# Side chains at the interface: a minibinder for ferrous iron transport protein A

The target is ferrous iron transport protein A from Bacillota: MEGTLKKGFFSRLKGSTKKKSSIDNLSKGKINKDYRITEIKSHDEELDNFLFSLGCYEGEMITLISILGGNYIINIKDARYSIDKDLASAIKIEGK

The starting design is an 87-residue minibinder: SREVIRRQLRELAGTDDEILVSAVARAMREFVEIFRATGKDELRAVKSLRVRLSNGQEFQVFMLVRLRKEGDGVRVVSLSVRVKRLN

Backbone model:
């Protein structure tokens, strides 16, 4: 039975340095970066279904090419799209 | 044109209320401006609009517009609109 005097040790490890900053959806993505879609999730199932019809589903690669006037210029499967912030926010990605 | 938009909205939403027509027309103009700014030969512009009419009816409108460069101008190759009444 290991007497465990490690409680103070674990408390000290809790104060890790980096914990807040992650890019979790495409609206927060960086230009000229490729992202992997992890989920399509918005406040509206019809909006989600519309994105599915464009080829935006888990595992697909999406490139954020540029942002022009609040519109996100992206590439998916060799097609270039302009989507607004609401649509971009629904595209959850692996953050970098 | 505005008249094409009005016809589509009557068929898809049962209304051609000026607020709804104006919102779609504004989005079309914005798409052309964005497309010109890209400098590319083709673009599929996509937008979701949430529009509330003065009578309280509320609609979600999904727009997909295909744009193509034609000489120094812009051709609208297709306009697809899907409309869902929210209430």
């Amino acid at each position: 039975m290991e007497g465990t005097l490690k409680k103070g040790f674990f408390s000290r490890l809790k104060g890790s340095t980096k914990k807040k900053s992650s890019i979790d959806n495409l609206s927060k993505g960086k230009i000229n970066k490729d992202y992997r879609i992890t989920e399509i999730k918005s406040h509206d199932e019809e909006l989600d279904n519309f994105l599915f019809s464009l080829g935006c589903y888990e595992g697909e690669m999406i490139t954020l090419i540029s942002i022009l006037g609040g519109n996100y210029i992206i590439n998916i499967k060799d097609a270039r799209y302009s989507i607004d912030k609401d649509l971009a926010s629904a595209i959850k990605i692996e953050g970098k | 044109s505005r008249e094409v938009i009005r016809r589509q909205l009557r068929e898809l939403a049962g209304t051609d209320d000026e607020i709804l027509v104006s919102a779609v027309a504004r989005a079309m103009r914005e798409f052309v401006e964005i497309f010109r700014a890209t400098g590319k030969d083709e673009l599929r512009a996509v937008k979701s609009l949430r529009v509330r009419l003065s009578n309280g009816q509320e609609f979600q409108v999904f727009m997909l517009v295909r744009l193509r460069k034609e000489g120094d101008g812009v051709r609208v190759v297709s306009l697809s609109v899907r409309v869902k009444r929210l209430n």

The binder's first strand pairs with a target strand through backbone hydrogen bonds to the target's Arg80 and Ser82. On one side, the binder's second helix meets target Leu68, Asn71 and Ile73. On the other, its second and third strands face a target helix bearing Glu46, Leu47 and Phe50.

All structures and outcomes here are computed predictions, with no binding measured. Each variant is made from the template, the best design so far, and compared with it.

## The paired strand and the acidic patch

Q: Is the binder predicted to be worse than the template after changing glutamate 42 to valine and lysine 84 to arginine?

A: Yes, it is predicted to bind far worse. In the template, binder Glu42 only grazes target Arg80, and binder Lys84 rests against target Glu46. The variant has no reliable placement on the target, and this comparison cannot separate the edits. The template stays.

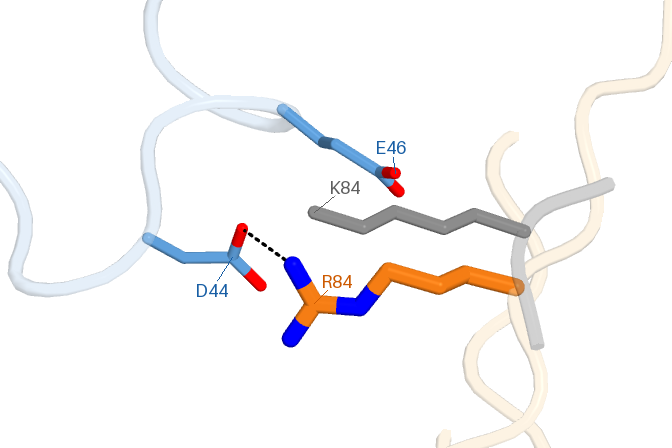
Lysine 84 to arginine beside target Asp44 and Glu46, with the old side chain gray, the new one orange and target residues blue. Only one of the repeated predictions is pictured each time, with dashes for its possible hydrogen bonds; the discussion ignores those that don't recur across predictions.

Q: Would arginine 44 to tyrosine, with lysine 47 to histidine, make the binder better?

A: Probably not; it looks far worse, with no trustworthy modelled complex. Besides pairing backbones, binder Arg44 touches and hydrogen-bonds to target Tyr81, while binder Lys47 forms a salt bridge with target Asp84. Rings may be poor substitutes for these flexible, positive side chains, though neither edit is tested alone.

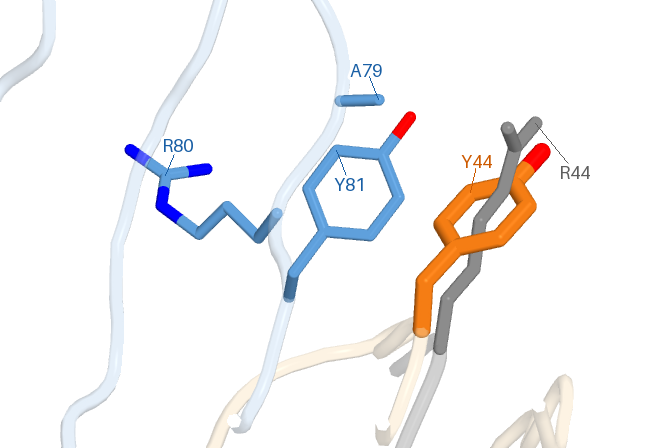
Arginine 44 to tyrosine, with target Ala79, Arg80 and Tyr81.

Q: Is it true, as my colleague thinks, that glutamate 42 to histidine weakens predicted binding?

A: Yes, by a large margin. Binder Glu42 merely brushes target Arg80, yet this edit alone leaves the binder's placement uncertain. A negative charge near that arginine may help, but so faint a contact does not explain the size of the loss.

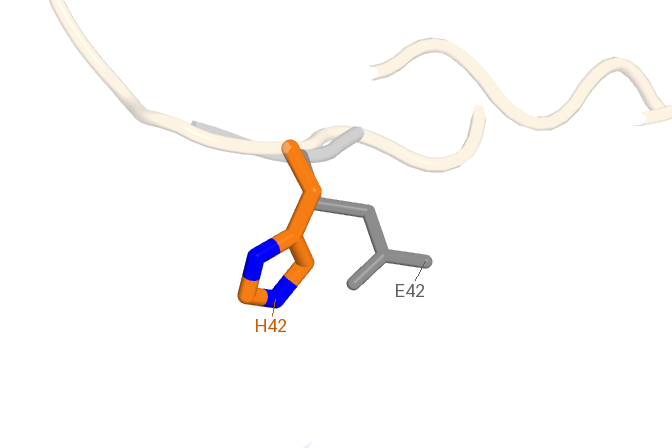
Glutamate 42 to histidine, with no target residue near enough to draw.

Q: Would lysine 84 to arginine, on its own, be expected to mature affinity?

A: Yes, predicted affinity improves, and this variant becomes the template. Binder Arg84 keeps the contact with target Glu46 and adds a salt bridge to target Asp44, which also gains a hydrogen bond from binder Gln60. Arginine's longer reach and broad charged tip plausibly suit this acidic patch. The earlier paired loss now points to glutamate 42 to valine.

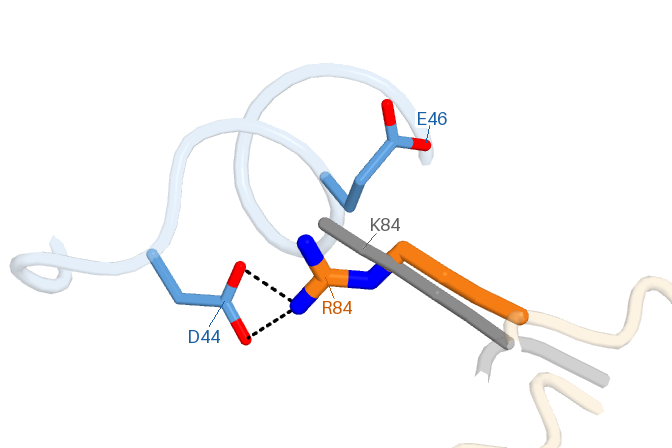
Lysine 84 to arginine, with target Asp44 and Glu46.

## The binder's second helix

Q: How does isoleucine 34 to tryptophan rate as an edit?

A: Very harmful, most likely. Binder Ile34 sits against target Asn71, and with tryptophan there the prediction finds no dependable docking. The large, rigid ring probably needs more room than this part of the interface offers.

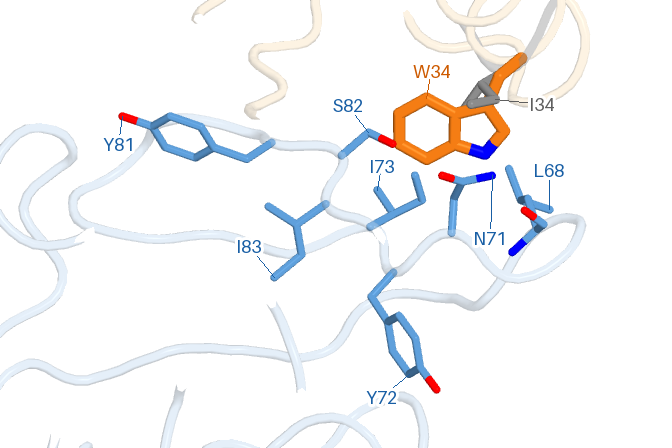
Isoleucine 34 to tryptophan, laid onto the template's pose, amid target residues including Leu68, Asn71, Ile73 and Tyr81.

Q: Do threonine 38 to tyrosine and leucine 64 to phenylalanine leave a worse binder than the template?

A: No, predicted binding is about the same, and neither edit is kept. Binder Tyr38 retains threonine's contacts with target Leu68 and Ile73 and adds a hydrogen bond to target Arg80. On the second strand, binder Phe64 still meets target Leu54 and also reaches Tyr81. Losses may offset these gains: binder Lys40 leaves target Arg80, and binder Arg44 loses its hydrogen bond to target Tyr81.

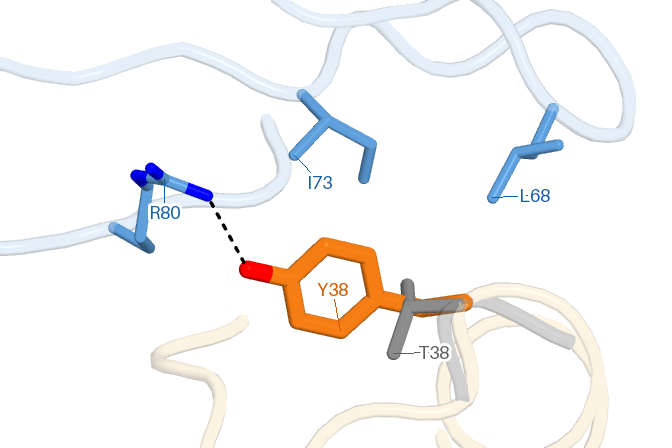
Threonine 38 to tyrosine, with target Leu68, Ile73 and Arg80.

## The face of the binder's sheet

Q: Would phenylalanine 62 to isoleucine improve the binder?

A: Probably not; it looks far worse. From the second strand, binder Phe62 lies against target Glu46, Leu47 and Phe50, whereas the variant cannot be placed with confidence. Isoleucine is also hydrophobic, which suggests that the ring's size and flat shape matter here.

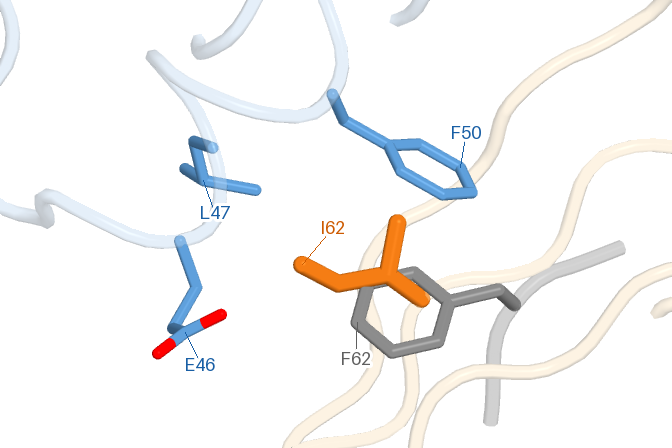
Phenylalanine 62 to isoleucine, with target Glu46, Leu47 and Phe50.

Q: My colleague expects poorer binding from arginine 82 to histidine. Does the prediction agree?

A: Yes, predicted binding is much poorer. In the template, binder Arg82 reaches from the third strand to hydrogen-bond with target Ser53. Histidine may be too short to do the same, although no reliable complex emerges to confirm this.

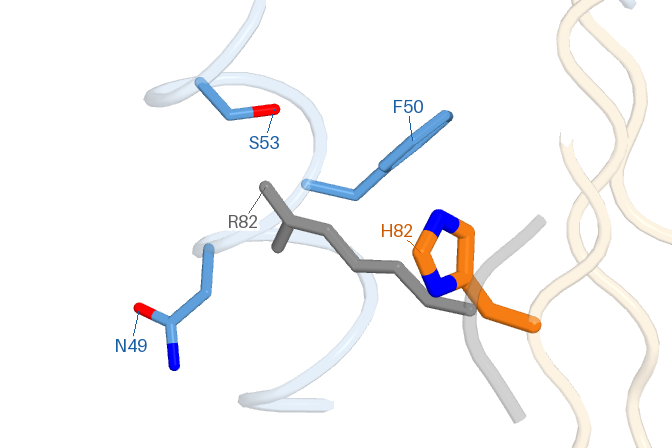
Arginine 82 to histidine, with target Asn49, Phe50 and Ser53.

Q: Would leucine 43 to phenylalanine, with arginine 44 to valine, be expected to mature affinity?

A: No, predicted affinity erodes sharply, and the docking becomes uncertain. In the template, binder Leu43 lies along target Arg80, Tyr81 and Ser82, while binder Arg44 touches target Ala79 and hydrogen-bonds to Tyr81. A bulkier ring or a shorter, nonpolar neighbour could upset this paired strand; either edit may be responsible.

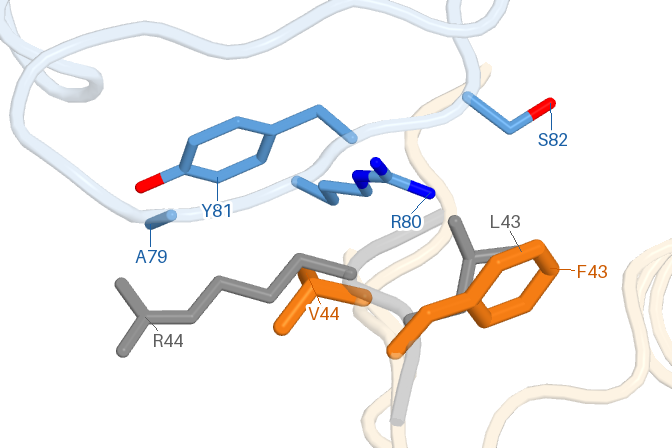
Leucine 43 to phenylalanine and arginine 44 to valine, with target Ala79, Arg80, Tyr81 and Ser82.

Q: How do glutamine 60 to tyrosine and phenylalanine 62 to glycine rate together?

A: Very harmful, most likely, with no credible bound arrangement. The edits replace binder Gln60, which hydrogen-bonds to target Asp44, and remove the ring covering target Glu46, Leu47 and Phe50. Given the isoleucine result, losing that ring could be enough, but tyrosine's share is unknown.

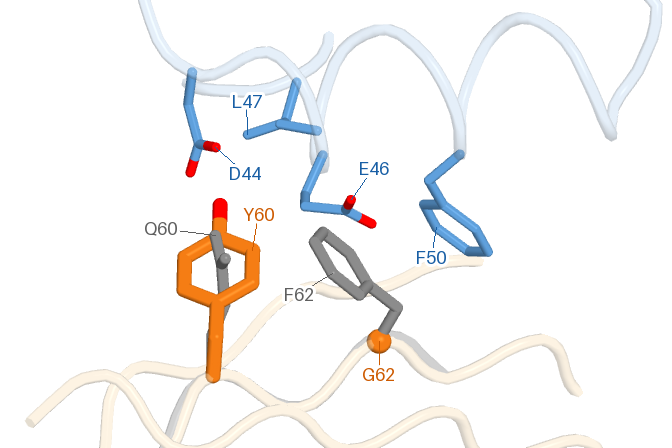
Glutamine 60 to tyrosine and phenylalanine 62 to glycine, laid onto the template's pose, with target Asp44, Glu46, Leu47 and Phe50.

## The loop and the neighbouring strands

Q: Is the binder predicted to be worse than the template after changing lysine 40 to phenylalanine?

A: No, it is predicted to bind better and becomes the template. Binder Lys40, in the loop before the first strand, holds a positive charge close to target Arg80. Phenylalanine keeps contact with that arginine and also reaches target Ile65 and Ile73. The gain plausibly comes from relieving repulsion while covering hydrophobic surface.

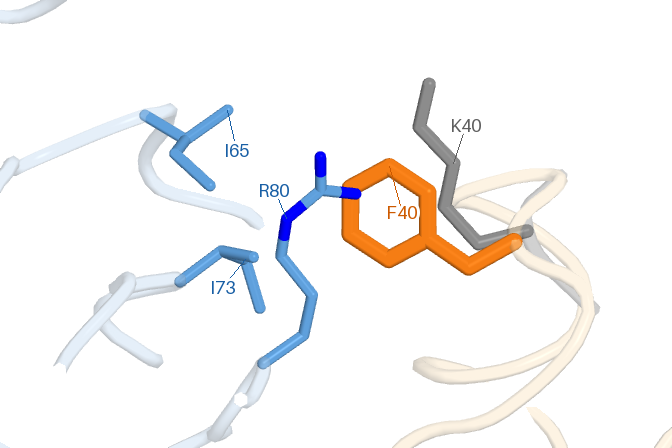
Lysine 40 to phenylalanine, with target Ile65, Ile73 and Arg80.

Q: Would alanine 45 to serine make the binder better?

A: Probably not; it looks unchanged, so the template stays. Either residue at this first-strand position only skims target Ser82, and the added hydroxyl appears to find no useful partner.

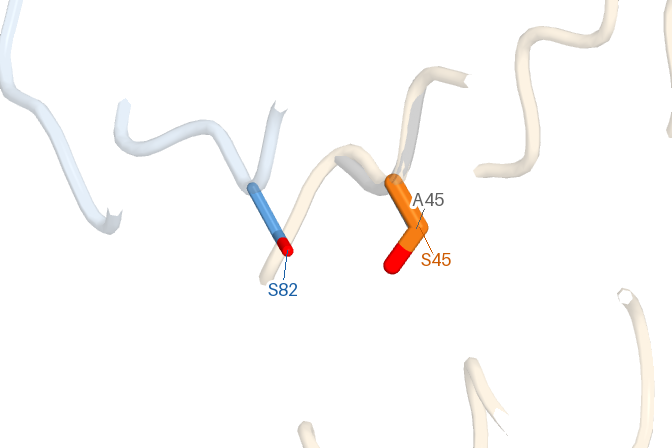
Alanine 45 to serine, with target Ser82.

Q: Is my colleague justified in expecting poorer binding from leucine 64 to glycine?

A: Yes, modelled binding is worse. Binder Leu64 meets target Leu54, while glycine makes no lasting target contact. A hydrophobic side chain seems useful here, consistent with the earlier tolerated pair containing phenylalanine. Glycine may also loosen the strand.

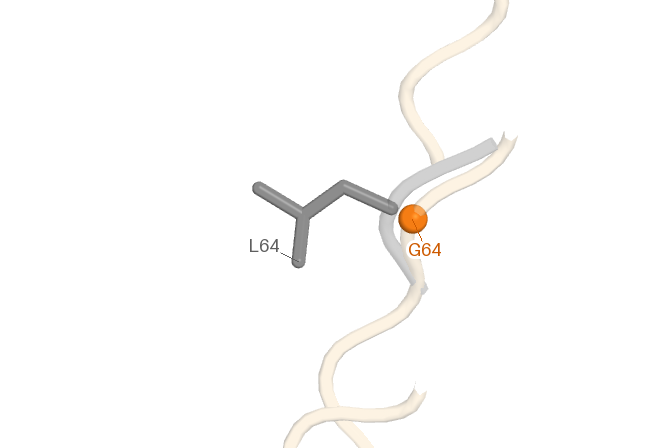
Leucine 64 to glycine, with the template laid onto the variant's pose and no target residue near enough to draw.

Q: Would leucine 43 to serine count as affinity-maturing in the prediction?

A: No, computed affinity falls steeply. Binder Leu43 spans target Arg80, Tyr81 and Ser82, but the small, polar serine reaches only Arg80. Binder Val46 gains contact with target Tyr81 and binder Lys47 forms a salt bridge with target Asp84, apparently without making up for the lost packing.

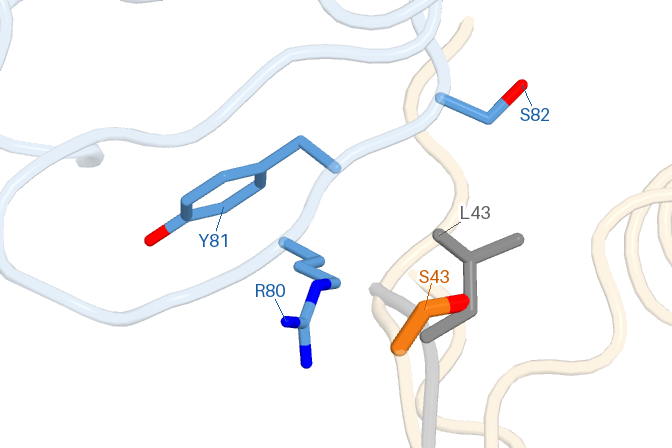
Leucine 43 to serine, with target Arg80, Tyr81 and Ser82.

Q: How does serine 48 to isoleucine rate?

A: Neutral, most likely, and it is not carried forward. Binder Ser48 has a backbone hydrogen bond to target Asp84; isoleucine instead nestles against target Leu47, Phe50 and Leu87. Meanwhile, binder Phe62 loses touch with target Leu47, so gains and losses may cancel.

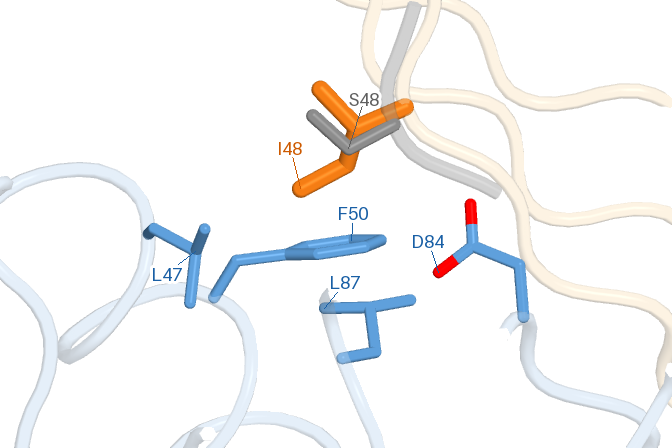
Serine 48 to isoleucine, with target Leu47, Phe50, Asp84 and Leu87.

Q: Does leucine 43 to tyrosine give a worse binder than the template?

A: Yes, it is predicted to bind worse. Tyrosine keeps leucine's contacts with target Arg80 and Ser82 but loses Tyr81. Target Asp84 also trades its hydrogen bond with binder Ser48 for a salt bridge with binder Lys47. Extra bulk seems no replacement for leucine's shape.

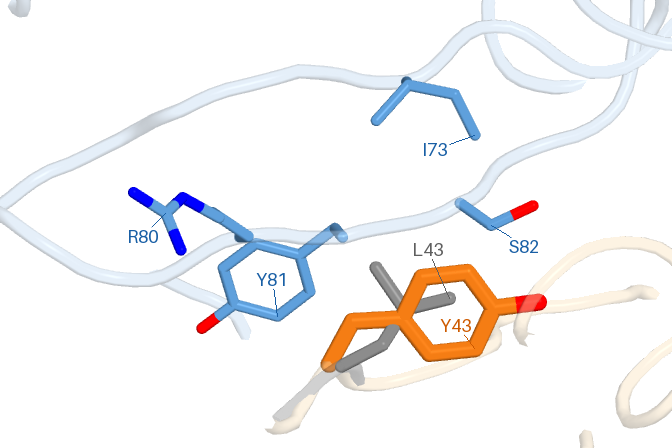
Leucine 43 to tyrosine, with target Ile73, Arg80, Tyr81 and Ser82.

Q: Would valine 46 to alanine, with valine 81 to leucine, make the binder better?

A: Probably, yes, and both edits enter the template. Binder Val46 touches target Phe50, Leu54, Ile83 and Leu87; alanine keeps only Phe50, along with the backbone pairing to target Ser82. Binder Leu64 now reaches target Phe50, and binder Lys47 leans on target Asp84. Binder position 81 has no persistent target contact before or after. Alanine may let the sheet settle differently, or leucine may act within the binder's fold, but neither can be credited alone.

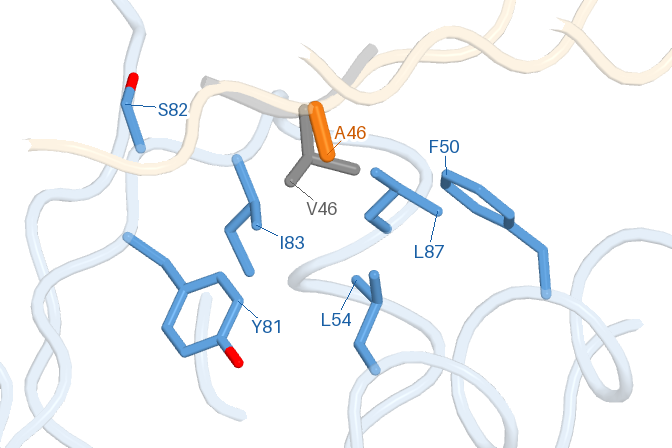
Valine 46 to alanine, with target Phe50, Leu54, Tyr81, Ser82, Ile83 and Leu87.

Q: Is it true, as my colleague suspects, that aspartate 41 to lysine weakens predicted binding?

A: No, predicted binding is comparable, and the template stays. Neither side chain at this binder loop position consistently touches the target, which probably explains why reversing the charge matters so little.

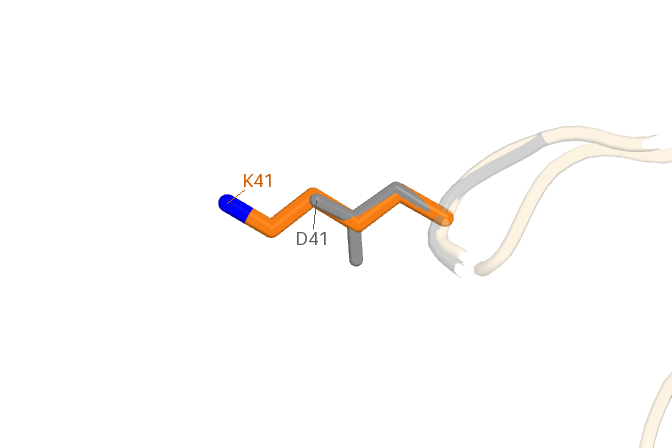
Aspartate 41 to lysine, with no target residue near enough to draw.

Q: Would leucine 43 to aspartate, with alanine 45 to histidine, be expected to mature affinity?

A: No, predicted affinity erodes, and neither edit is kept. Binder Asp43 gains a salt bridge to target Arg80 but gives up leucine's contacts with target Tyr81 and Ser82. Binder His45 meets target Ser82 more fully than alanine does, while binder Phe40 loses target Ile65. Lost packing may outweigh the new charge pair, though the edits are not separated.

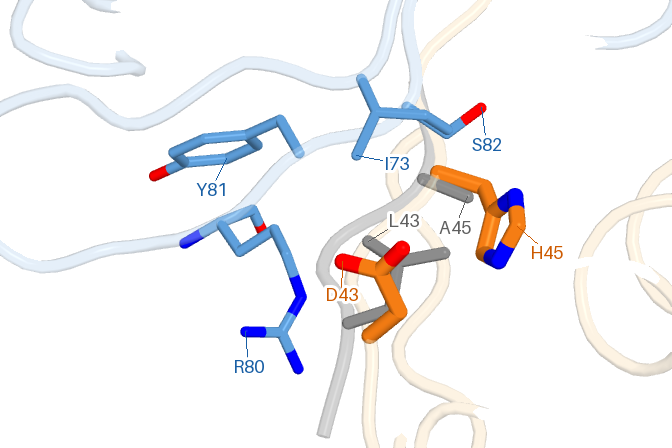
Leucine 43 to aspartate and alanine 45 to histidine, with target Ile73, Arg80, Tyr81 and Ser82.

## The whole interface

The best design of the series carries lysine 40 to phenylalanine, valine 46 to alanine, valine 81 to leucine and lysine 84 to arginine. It ranks far above the start in the predictions, with a confidently modelled interface.

Its sequence is: SREVIRRQLRELAGTDDEILVSAVARAMREFVEIFRATGFDELRAAKSLRVRLSNGQEFQVFMLVRLRKEGDGVRVVSLSLRVRRLN

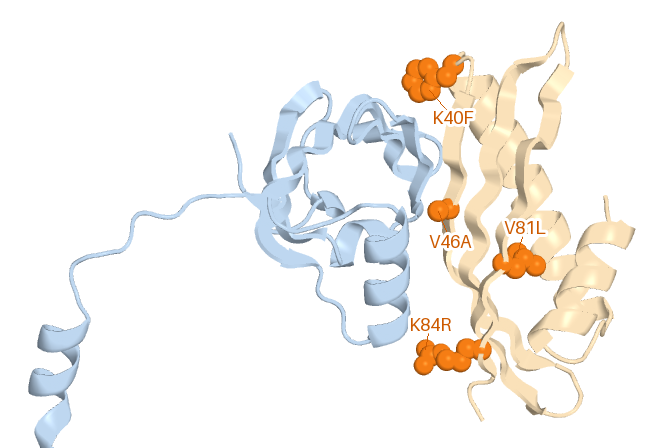
The final complex, with the target pale blue, the binder pale orange and side chains that differ from the start as orange spheres.

Along the target's strand, the predictions favor backbone pairing from binder positions 44 and 46 to target Arg80 and Ser82. They favor leucine at binder position 43, where every replacement that can be placed loses its contact with target Tyr81. Binder Arg44 and Lys47 are worth keeping, and Ala46 is favored together with Leu81, though that evidence comes from paired edits. Nearby, phenylalanine at binder position 40 suits target Ile65, Ile73 and Arg80 better than a positive lysine.

Against the target's helix, the predictions favor an aromatic ring at binder position 62 and a sizeable hydrophobic side chain at 64. Long polar side chains suit the rim: binder Arg82 for target Ser53, and binder Gln60 and Arg84 for target Asp44.

In the binder, the predictions argue against tryptophan at 34, small polar or aromatic residues at 43, smaller side chains at 62, glycine at 64 and histidine at 82. They also favor keeping Glu42, faint as its contact is. An added contact is best weighed against what it displaces, since variants that gain a salt bridge or hydrogen bond can still fare no better, or worse.